Side-chain requirements of an antibody Fv against a Rhizobiaceae response regulator domain

The surface covered by the antibody comprised a helix bearing both hydrophobic and acidic side chains, the neighbouring strands and their adjoining loops. It belonged to a response regulatory domain-containing protein from Rhizobiaceae.

Target sequence: MRILVVDREFLVAMEVEAVLAEALPCEVQIATPRNYAVELERARFNVIVIDSALIDAENGEAARRLRASGAGLVFTTLGFEDMAGMQGWDGITVVSKPFDDHHLVEAVKNAARV

Starting Fv: VH: QVQLVQSGAEVKKPGSSVKVSCKASGGTFGSQYLSWVRQAPGQGLEYLGYIVPDFDTTRYNQKFKGRVTITADKSTSTAYMELSSLRSEDTAVYYCARGTGWSWSSGQLQYWGQGTMVTVSS VL: DVVMTQSPLSLPVTLGQPASISCRSSQSLVDSKRHIYRYWFQQRPGQSPRRLIYKGSNRDSGVPDRFSGSGSGTDFTLKISRVEAEDVGVYYCMQSRQGLTTFGQGTKLEIK

A model of the two together, with the target as the first chain:
């Protein structure tokens, strides 16, 4: 399973990699908000774990890229407001920071449909 | 082919600074640790710190914090280590090391440069 | 500060015999072991260090299968099943936590 993690904070992204690599047979690639679009063009991913703050609008450029990628999606958030759901993203799991390991792993497994 | 080519040997006086370069070729630059490690004559390996250029993230061994600065230029695939307020105890071979590929833990200190001798003497 | 203690510091070995090098990390905290990874390096005379083992027990490409890494908790070990002449050098353990690393003192392996 190939996973893309998008976060502006290196140590947060490293935390996600560590949790997922411990629990799943996966390869994790990490990208920044500035370069994740390039990584989506270079490779295919089973799951994208991405900070919800990067989703500026339901039909914005980030949303179009994510939907076009064909990958399963997991959103991460600091804000509990996003836990109530994001408009246009029905069925997409949102995982709060700091991470519960089991919740993050289950979210990724469900997003991969494996 | 992953390669790391470092700048040449330097002789410095106490109190001065040195800046060592490390040019990377092969593999993806910027998405992995690029680390600096030193070795005094007849001594063991001592870690200085790392940069992850794509995140503009640096972290330093606390023993060198305030004297060491690690930077990178992504356009030239080159990293730099600058050590200030040099003392005779800083005489060592300075290595850069990096990983390639997608897993950061698997890439830690995977490929090494040839080393740069820095001699600090009065 | 994390301290990595290797044992022995000097290891004379008869050619063809096994060798074992131990490493112990100091541990002052009871909590998270997450993001702690362990590595072994070889430095042959006059050469840059070479990584042998990553993340505890994984051999790097081109490393002979006579080298193996093992261990758990604060203690881990590098074993060489049959020492060859080319194995002469200094061996370092290393622990990585969030990218920051600490090396052991080194173990000098020599042929008797």
């Amino acid at each position: 399973m190939r996973i893309l993690v998008v976060d502006r904070e290196f140590l947060v992204a490293m935390e996600v990699e560590a949790v997922l690599a411990e629990a799943l047979p996966c390869e994790v690639q990490i990208a920044t908000p500035r370069n994740y679009a390039v990584e989506l063009e270079r490779a295919r991913f089973n799951v994208i774990v991405i900070d919800s703050a990067l989703i500026d609008a339901e039909n914005g450029e980030a949303a179009r890229r994510l939907r076009a990628s064909g990958a399963g999606l997991v959103f991460t958030t600091l804000g509990f407001e996003d836990m109530a759901g994001m408009q246009g993203w029905d069925g997409i799991t949102v995982v709060s920071k700091p991470f519960d390991d089991h919740h993050l792993v289950e979210a990724v497994k469900n997003a991969a449909r494996v | 082919q992953v390669q790391l080519v470092q700048s040449g040997a330097e002789v410095k006086k106490p109190g001065s600074s040195v800046k060592v370069s490390c040019k990377a070729s092969g593999g993806t630059f910027g998405s992995q640790y690029l680390s600096w490690v030193r070795q005094a004559p007849g001594q063991g390996l001592e870690y200085l710190g790392y940069i992850v250029p794509d995140f503009d993230t640096t972290r330093y061994n606390q023993k060198f914090k305030g004297r060491v600065t690690i930077t990178a230029d992504k356009s030239t695939s080159t990293a730099y280590m600058e050590l200030s307020s040099l003392r005779s105890e800083d005489t060592a071979v300075y290595y850069c090391a990096r990983g390639t590929g997608w897993s950061w833990s698997s890439g830690q200190l995977q490929y090494w440069g040839q080393g740069t001798m820095v001699t600090v003497s009065s | 500060d994390v301290v990595m203690t290797q044992s022995p510091l000097s290891l004379p070995v008869t050619l063809g015999q096994p060798a074992s090098i131990s490493c112990r990390s100091s541990q002052s905290l009871v909590d998270s072991k997450r993001h702690i990874y362990r590595y072994w390096f070889q430095q042959r005379p006059g050469q840059s260090p070479r990584r042998l083992i990553y993340k505890g027990s994984n051999r790097d490409s081109g490393v002979p299968d006579r080298f193996s890494g093992s261990g758990s908790g604060t203690d881990f070990t590098l074993k060489i099943s049959r020492v060859e002449a080319e194995d002469v050098g200094v061996y370092y353990c290393m622990q990585s936590r969030q990218g920051l690393t600490t090396f052991g003192q080194g173990t000098k392996l020599e042929i008797k």

All structures and outcomes were computed, and none was tested experimentally. Numbering is sequential along each chain rather than following an antibody scheme. Binder residues are marked heavy or light, and unmarked residues are the target's. Each variant was made from and compared with the current lead, initially the starting Fv.

(1) Heavy Ser105Thr added a methyl group to a CDR-H3 serine that only grazed target Glu17. With this edit applied, predicted binding stayed flat, and the current lead was kept. The threonine rested against Glu17 and made a backbone hydrogen bond to it, but light His35 lost contact with Glu15, possibly offsetting the gain.

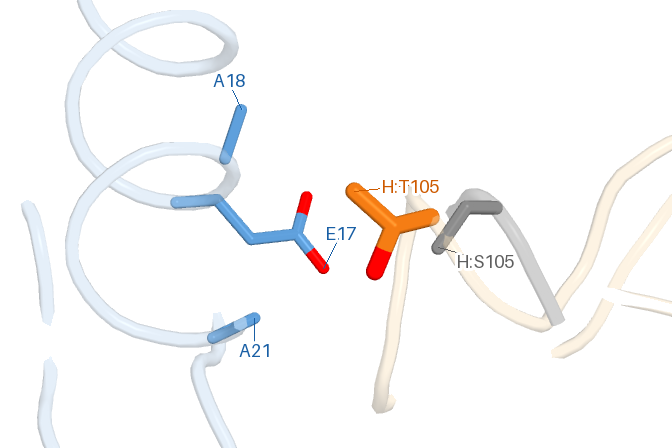
Heavy Ser105Thr near Glu17, Ala18 and Ala21, with the old side chain gray, the new one orange and target residues blue. Dashes in these pictures mark polar contacts in a single prediction; a bond that most other predictions lack is treated as absent in the text.

(2) Heavy Phe55Asn + heavy Trp102Tyr replaced a CDR-H2 ring lying against Glu9, Phe10, Ile30 and Thr32 and a CDR-H3 ring lying against Arg2 and Gln29. The result was far poorer predicted binding, and the pair was discarded. The variant could not be placed reliably on the target. Loss of nonpolar surface was a plausible cause, although neither edit could be blamed individually.

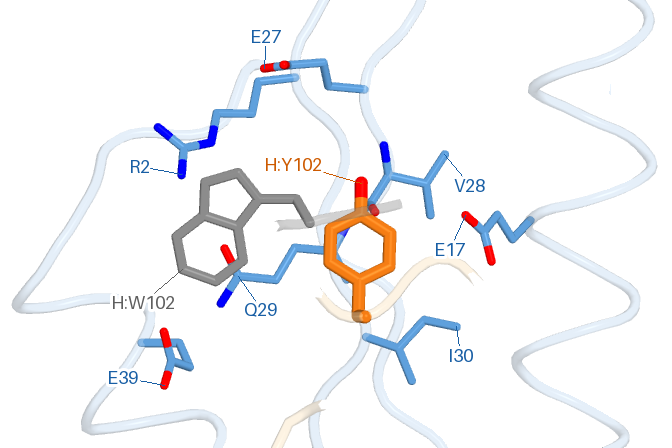
Heavy Trp102Tyr, superimposed on the earlier design's pose, near target Arg2, Glu27, Val28 and Gln29.

(3) Heavy Phe55Lys + light Arg34Ile exchanged the same phenylalanine along with a CDR-L1 arginine that formed salt bridges to Glu15 and Asp101. Owing to these edits, the modelled complex weakened greatly, and neither was retained. No dependable structure emerged, but the pair presumably put charge into a largely nonpolar contact while withdrawing it from an acidic one.

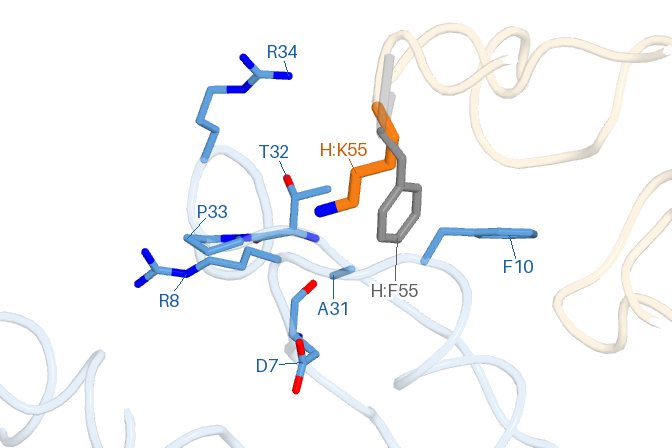
Heavy Phe55Lys, superimposed on the earlier design's pose, near target Arg8, Phe10, Ala31 and Thr32.

(4) Heavy Asp56Leu + light Arg34Lys altered a CDR-H2 aspartate that brushed the target's own Arg34, together with the arginine bridging Glu15 and Asp101. When both were applied, predicted binding went down, and the current lead stood. The binding geometry was too uncertain to explain the result. Lysine preserved the charge, so the missing guanidinium group or the altered heavy loop may have been responsible.

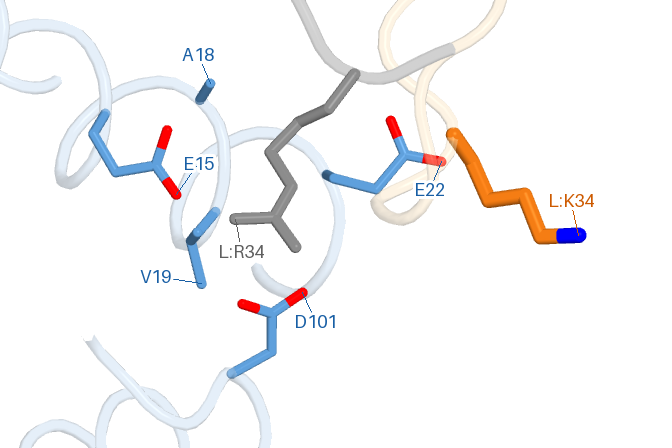
Light Arg34Lys, superimposed on the earlier design's pose, near target Glu15, Glu22 and Asp101.

(5) Heavy Ser103Ala removed the hydroxyl from a CDR-H3 residue hydrogen-bonded to Glu17. On balance, predicted binding was unaffected, and the serine stayed. Alanine made only glancing contact with Glu17 and Val28, suggesting that the hydrogen bond had contributed little, as often happens where water competes for polar groups.

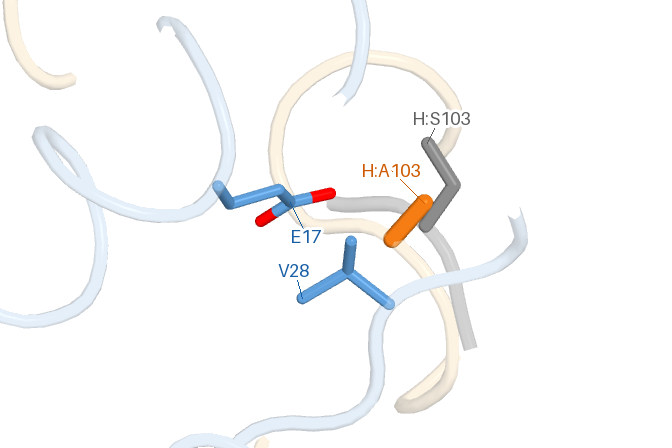
Heavy Ser103Ala beside target Glu17 and Val28.

(6) Heavy Val52Ala + light His35Asn shortened a CDR-H2 residue touching Phe10 and a CDR-L1 residue touching Glu15 and Ala18. The complex was predicted to hold much as before, and the edits were not adopted. Alanine still reached Phe10, whereas asparagine merely skimmed Glu22. New contacts from heavy Ser105 to Glu17 and light Tyr37 to Ala18 may have balanced losses that extended to Ile30 and Met14.

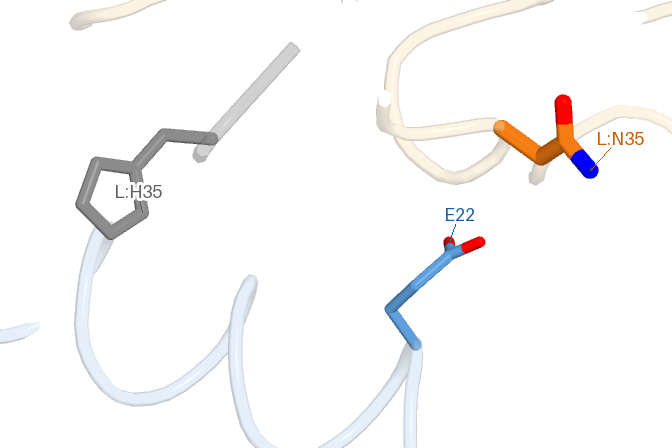
Light His35Asn near target Glu22, with the old binder superimposed on the new pose.

(7) Light Leu29Pro changed a CDR-L1 residue that had no persistent contact with the target. With the edit in place, predicted binding went up, and this variant became the current lead. Proline likewise stayed off the target, but heavy Arg59 now met Leu11 and heavy Trp104 gained a hydrogen bond to Glu17. Proline restricts the backbone and may have acted through loop shape, though no direct contact explained the gain.

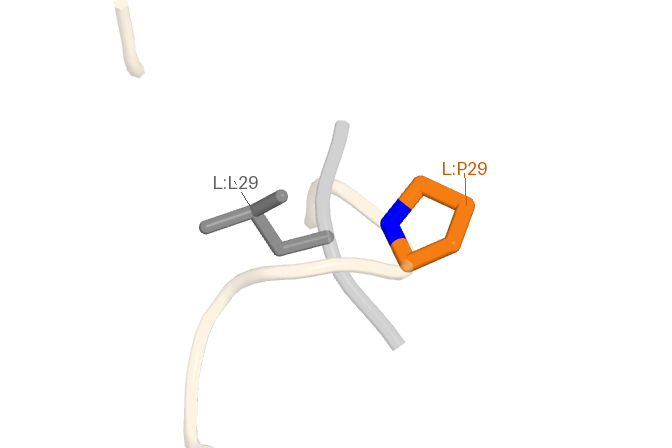
Light Leu29Pro, with no target residue close enough to be drawn.

(8) Heavy Trp104Gln + heavy Ser105Ile altered adjacent CDR-H3 residues. The tryptophan had touched Met14 and hydrogen-bonded to Glu17, which the serine scarcely reached. Owing to the pair, the modelled complex strengthened, and both edits were carried forward. Glutamine lay against Phe10 and Met14 with a backbone hydrogen bond to Glu17, while isoleucine covered Glu17 and Ala18. Heavy Tyr33 also gained contact with Met14, and heavy Phe55 with Ala31. Redistributing bulk along the loop probably improved its fit to the helix, but the two contributions could not be separated.

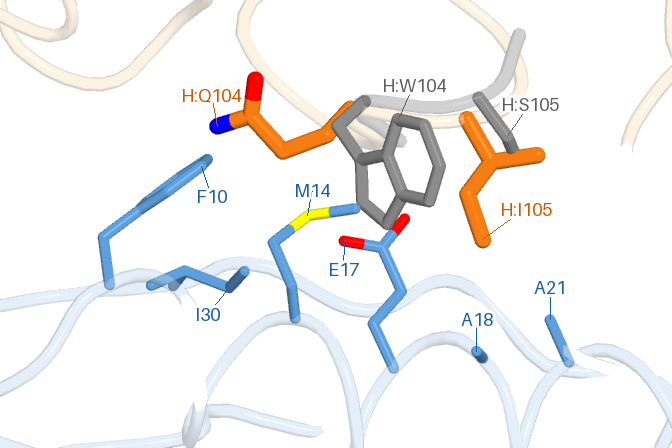
Heavy Trp104Gln + heavy Ser105Ile beside target Phe10, Met14, Glu17 and Ala18.

(9) Heavy Phe55Asn + heavy Trp102Thr substituted small polar residues for the phenylalanine, now spanning Arg8 to Phe10 and Ile30 to Thr32, and the tryptophan, which touched Arg2. The outcome was much poorer predicted binding, and the current lead was unchanged. No trustworthy arrangement of the complex was obtained. Removing both rings probably left too little surface against the strands and loops.

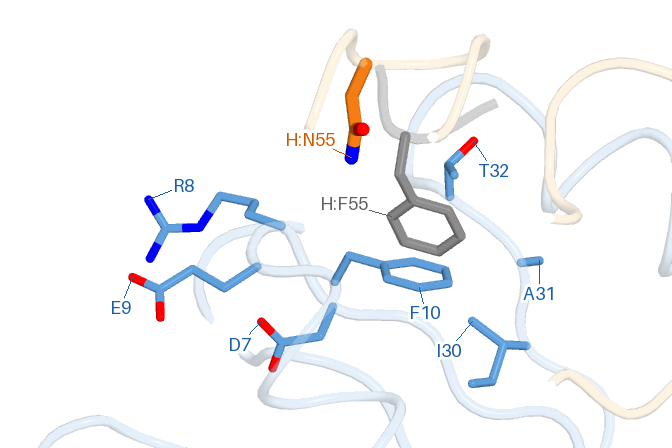
Heavy Phe55Asn among target Arg8, Glu9, Phe10, Ile30, Ala31 and Thr32.

(10) Light Tyr37Gln replaced a CDR-L1 ring in marginal contact with Ala18. Once it was applied, predicted binding rose, and the variant became the current lead. Glutamine was equally peripheral, but light His35 gained hydrogen bonds to Glu22 and Asp101, and heavy Ile105 reached Met14. The slimmer side chain may have allowed these residues to settle closer to the target.

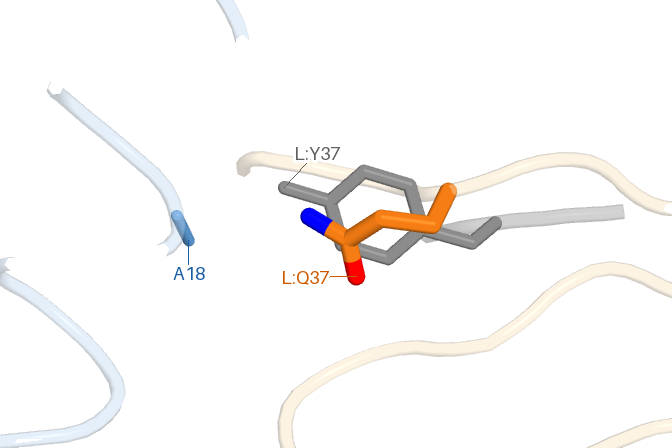
Light Tyr37Gln near target Ala18.

(11) Heavy Trp102Pro + heavy Ser103Tyr exchanged the tryptophan covering Arg2, Val28 and Gln29 and the serine bonded to Glu17. The net effect was poorer predicted binding, and the pair was set aside. Proline retained only Gln29, while tyrosine lay along Glu27 to Gln29 and hydrogen-bonded to Arg2. Heavy Ile105 and light Gln98 both lost Met14, suggesting that the new strand contacts came at the expense of the helix.

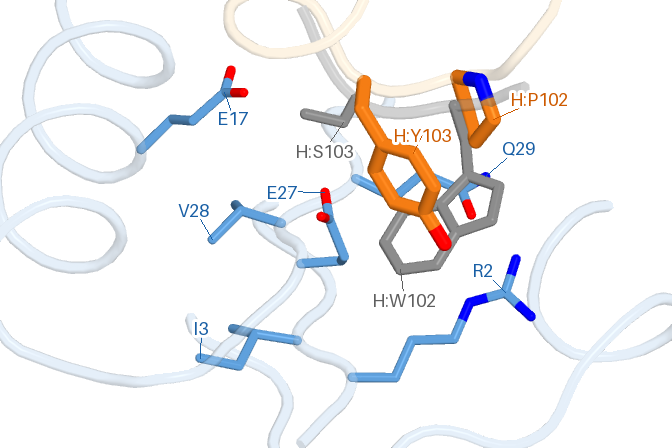
Heavy Trp102Pro + heavy Ser103Tyr near target Arg2, Glu17, Glu27, Val28 and Gln29.

(12) Heavy Ser106Asn enlarged a CDR-H3 residue that hydrogen-bonded to Glu27. After this edit the modelled complex remained about as strong, and the serine was kept. Asparagine made no lasting contact with the target, so the bond to this strand appeared dispensable.

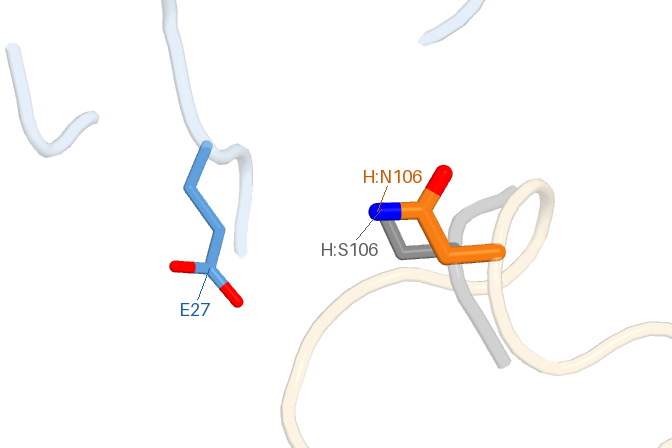
Heavy Ser106Asn near target Glu27.

(13) Heavy Phe55Leu placed an aliphatic side chain where the ring had spanned Arg8 to Phe10 and Ile30 to Thr32. With this edit alone, predicted binding fell steeply, and the phenylalanine was retained. Leucine reached only Phe10 and Thr32, while heavy Ile105 lost Met14 and light Gln98 lost its hydrogen bond to Glu15. Hydrophobicity alone seemed insufficient without a broad, flat ring, consistent with the paired variants carrying asparagine or lysine here.

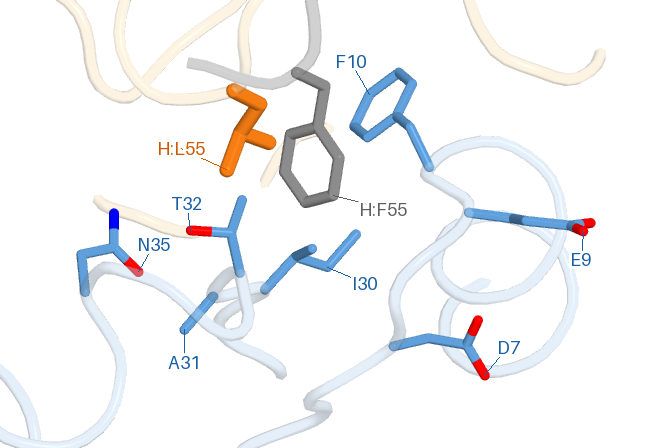
Heavy Phe55Leu among target Glu9, Phe10, Ile30, Ala31 and Thr32.

(14) Heavy Asp54Leu removed a charge from a CDR-H2 position at the fringe of Thr32 and Asn35. In sum, predicted binding was essentially unaffected, and the edit was not taken up. Leucine approached the same residues just as loosely, suggesting that this position demanded much less than its aromatic neighbour.

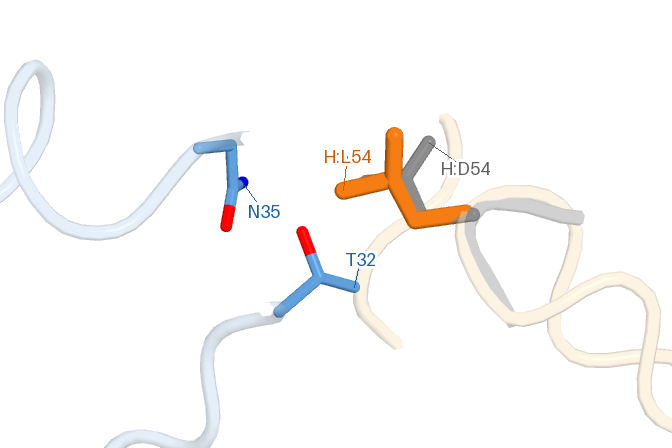
Heavy Asp54Leu near target Thr32 and Asn35.

(15) Heavy Val52Phe introduced a ring where valine had rested against Phe10. Owing to this edit, the modelled complex weakened, and the valine stayed. The new ring still touched Phe10, but heavy Gln104 lost that residue and heavy Phe55 lost Arg8 and Glu9. Because alanine had been tolerated in a paired variant, crowding was the likeliest explanation.

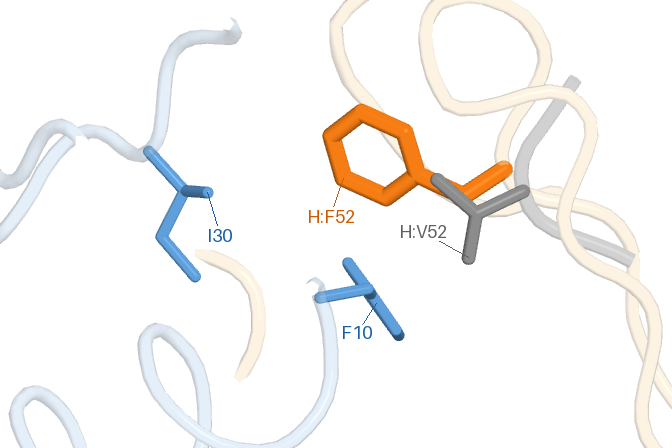
Heavy Val52Phe beside target Phe10 and Ile30.

(16) Heavy Ile105Phe enlarged the residue that covered Met14, Glu17 and Ala18 and made a backbone hydrogen bond to Glu17. When it was applied, predicted binding dropped sharply, and the current lead stood. Phenylalanine touched Glu17, Ala18 and Ala21 but no longer Met14. Despite new polar contacts elsewhere, heavy Tyr50 and heavy Gln104 lost Phe10, and light His35 lost Ala18. The ring was probably too bulky for a site that had accommodated serine, threonine and isoleucine.

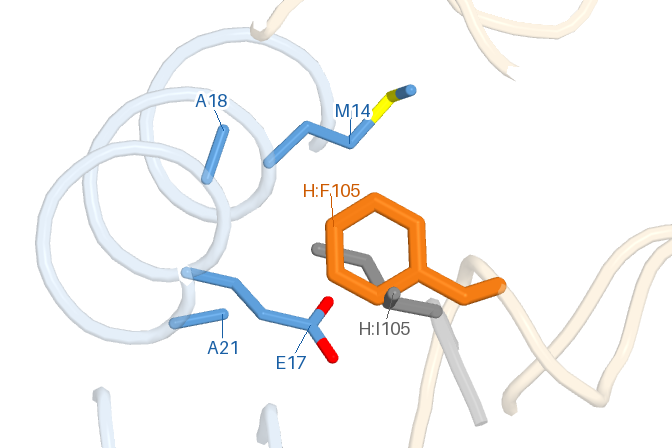
Heavy Ile105Phe beside target Met14, Glu17, Ala18 and Ala21.

The best design overall was variant 10, which carried light Leu29Pro + light Tyr37Gln + heavy Trp104Gln + heavy Ser105Ile. Its predicted binding was far better than that of the starting Fv, and its interface was modelled with confidence.

Final Fv: VH: QVQLVQSGAEVKKPGSSVKVSCKASGGTFGSQYLSWVRQAPGQGLEYLGYIVPDFDTTRYNQKFKGRVTITADKSTSTAYMELSSLRSEDTAVYYCARGTGWSQISGQLQYWGQGTMVTVSS VL: DVVMTQSPLSLPVTLGQPASISCRSSQSPVDSKRHIQRYWFQQRPGQSPRRLIYKGSNRDSGVPDRFSGSGSGTDFTLKISRVEAEDVGVYYCMQSRQGLTTFGQGTKLEIK

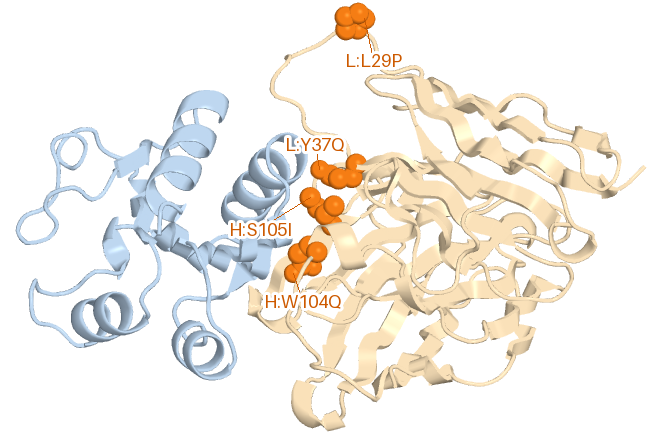
The whole final complex, with the target pale blue, the binder pale orange and the side chains that differ from the start shown as orange spheres.

Taken together, the predictions favoured a binder fitted closely around target Phe10 and Met14. The clearest preference was for phenylalanine at heavy 55, with a compact residue at heavy 52. Heavy Tyr33, Tyr50 and Thr57 also surrounded Phe10 but were never varied. Along the helix, glutamine at heavy 104 was favoured in combination with a branched aliphatic residue, isoleucine, at heavy 105. Tryptophan at heavy 102 covered the strands, and every variant lacking it fared worse, although it was never changed alone. In the light chain, proline at 29 and glutamine at 37 appeared to help indirectly, while light His35, Lys55, Arg97 and Gln98 supplied polar or basic partners for target Glu15, Glu22, Glu27 and Asp101. Heavy 54, 103 and 106 each tolerated the single edit tried. The changes to avoid, on these predictions, were removing the ring at heavy 55 and adding one at heavy 52 or 105.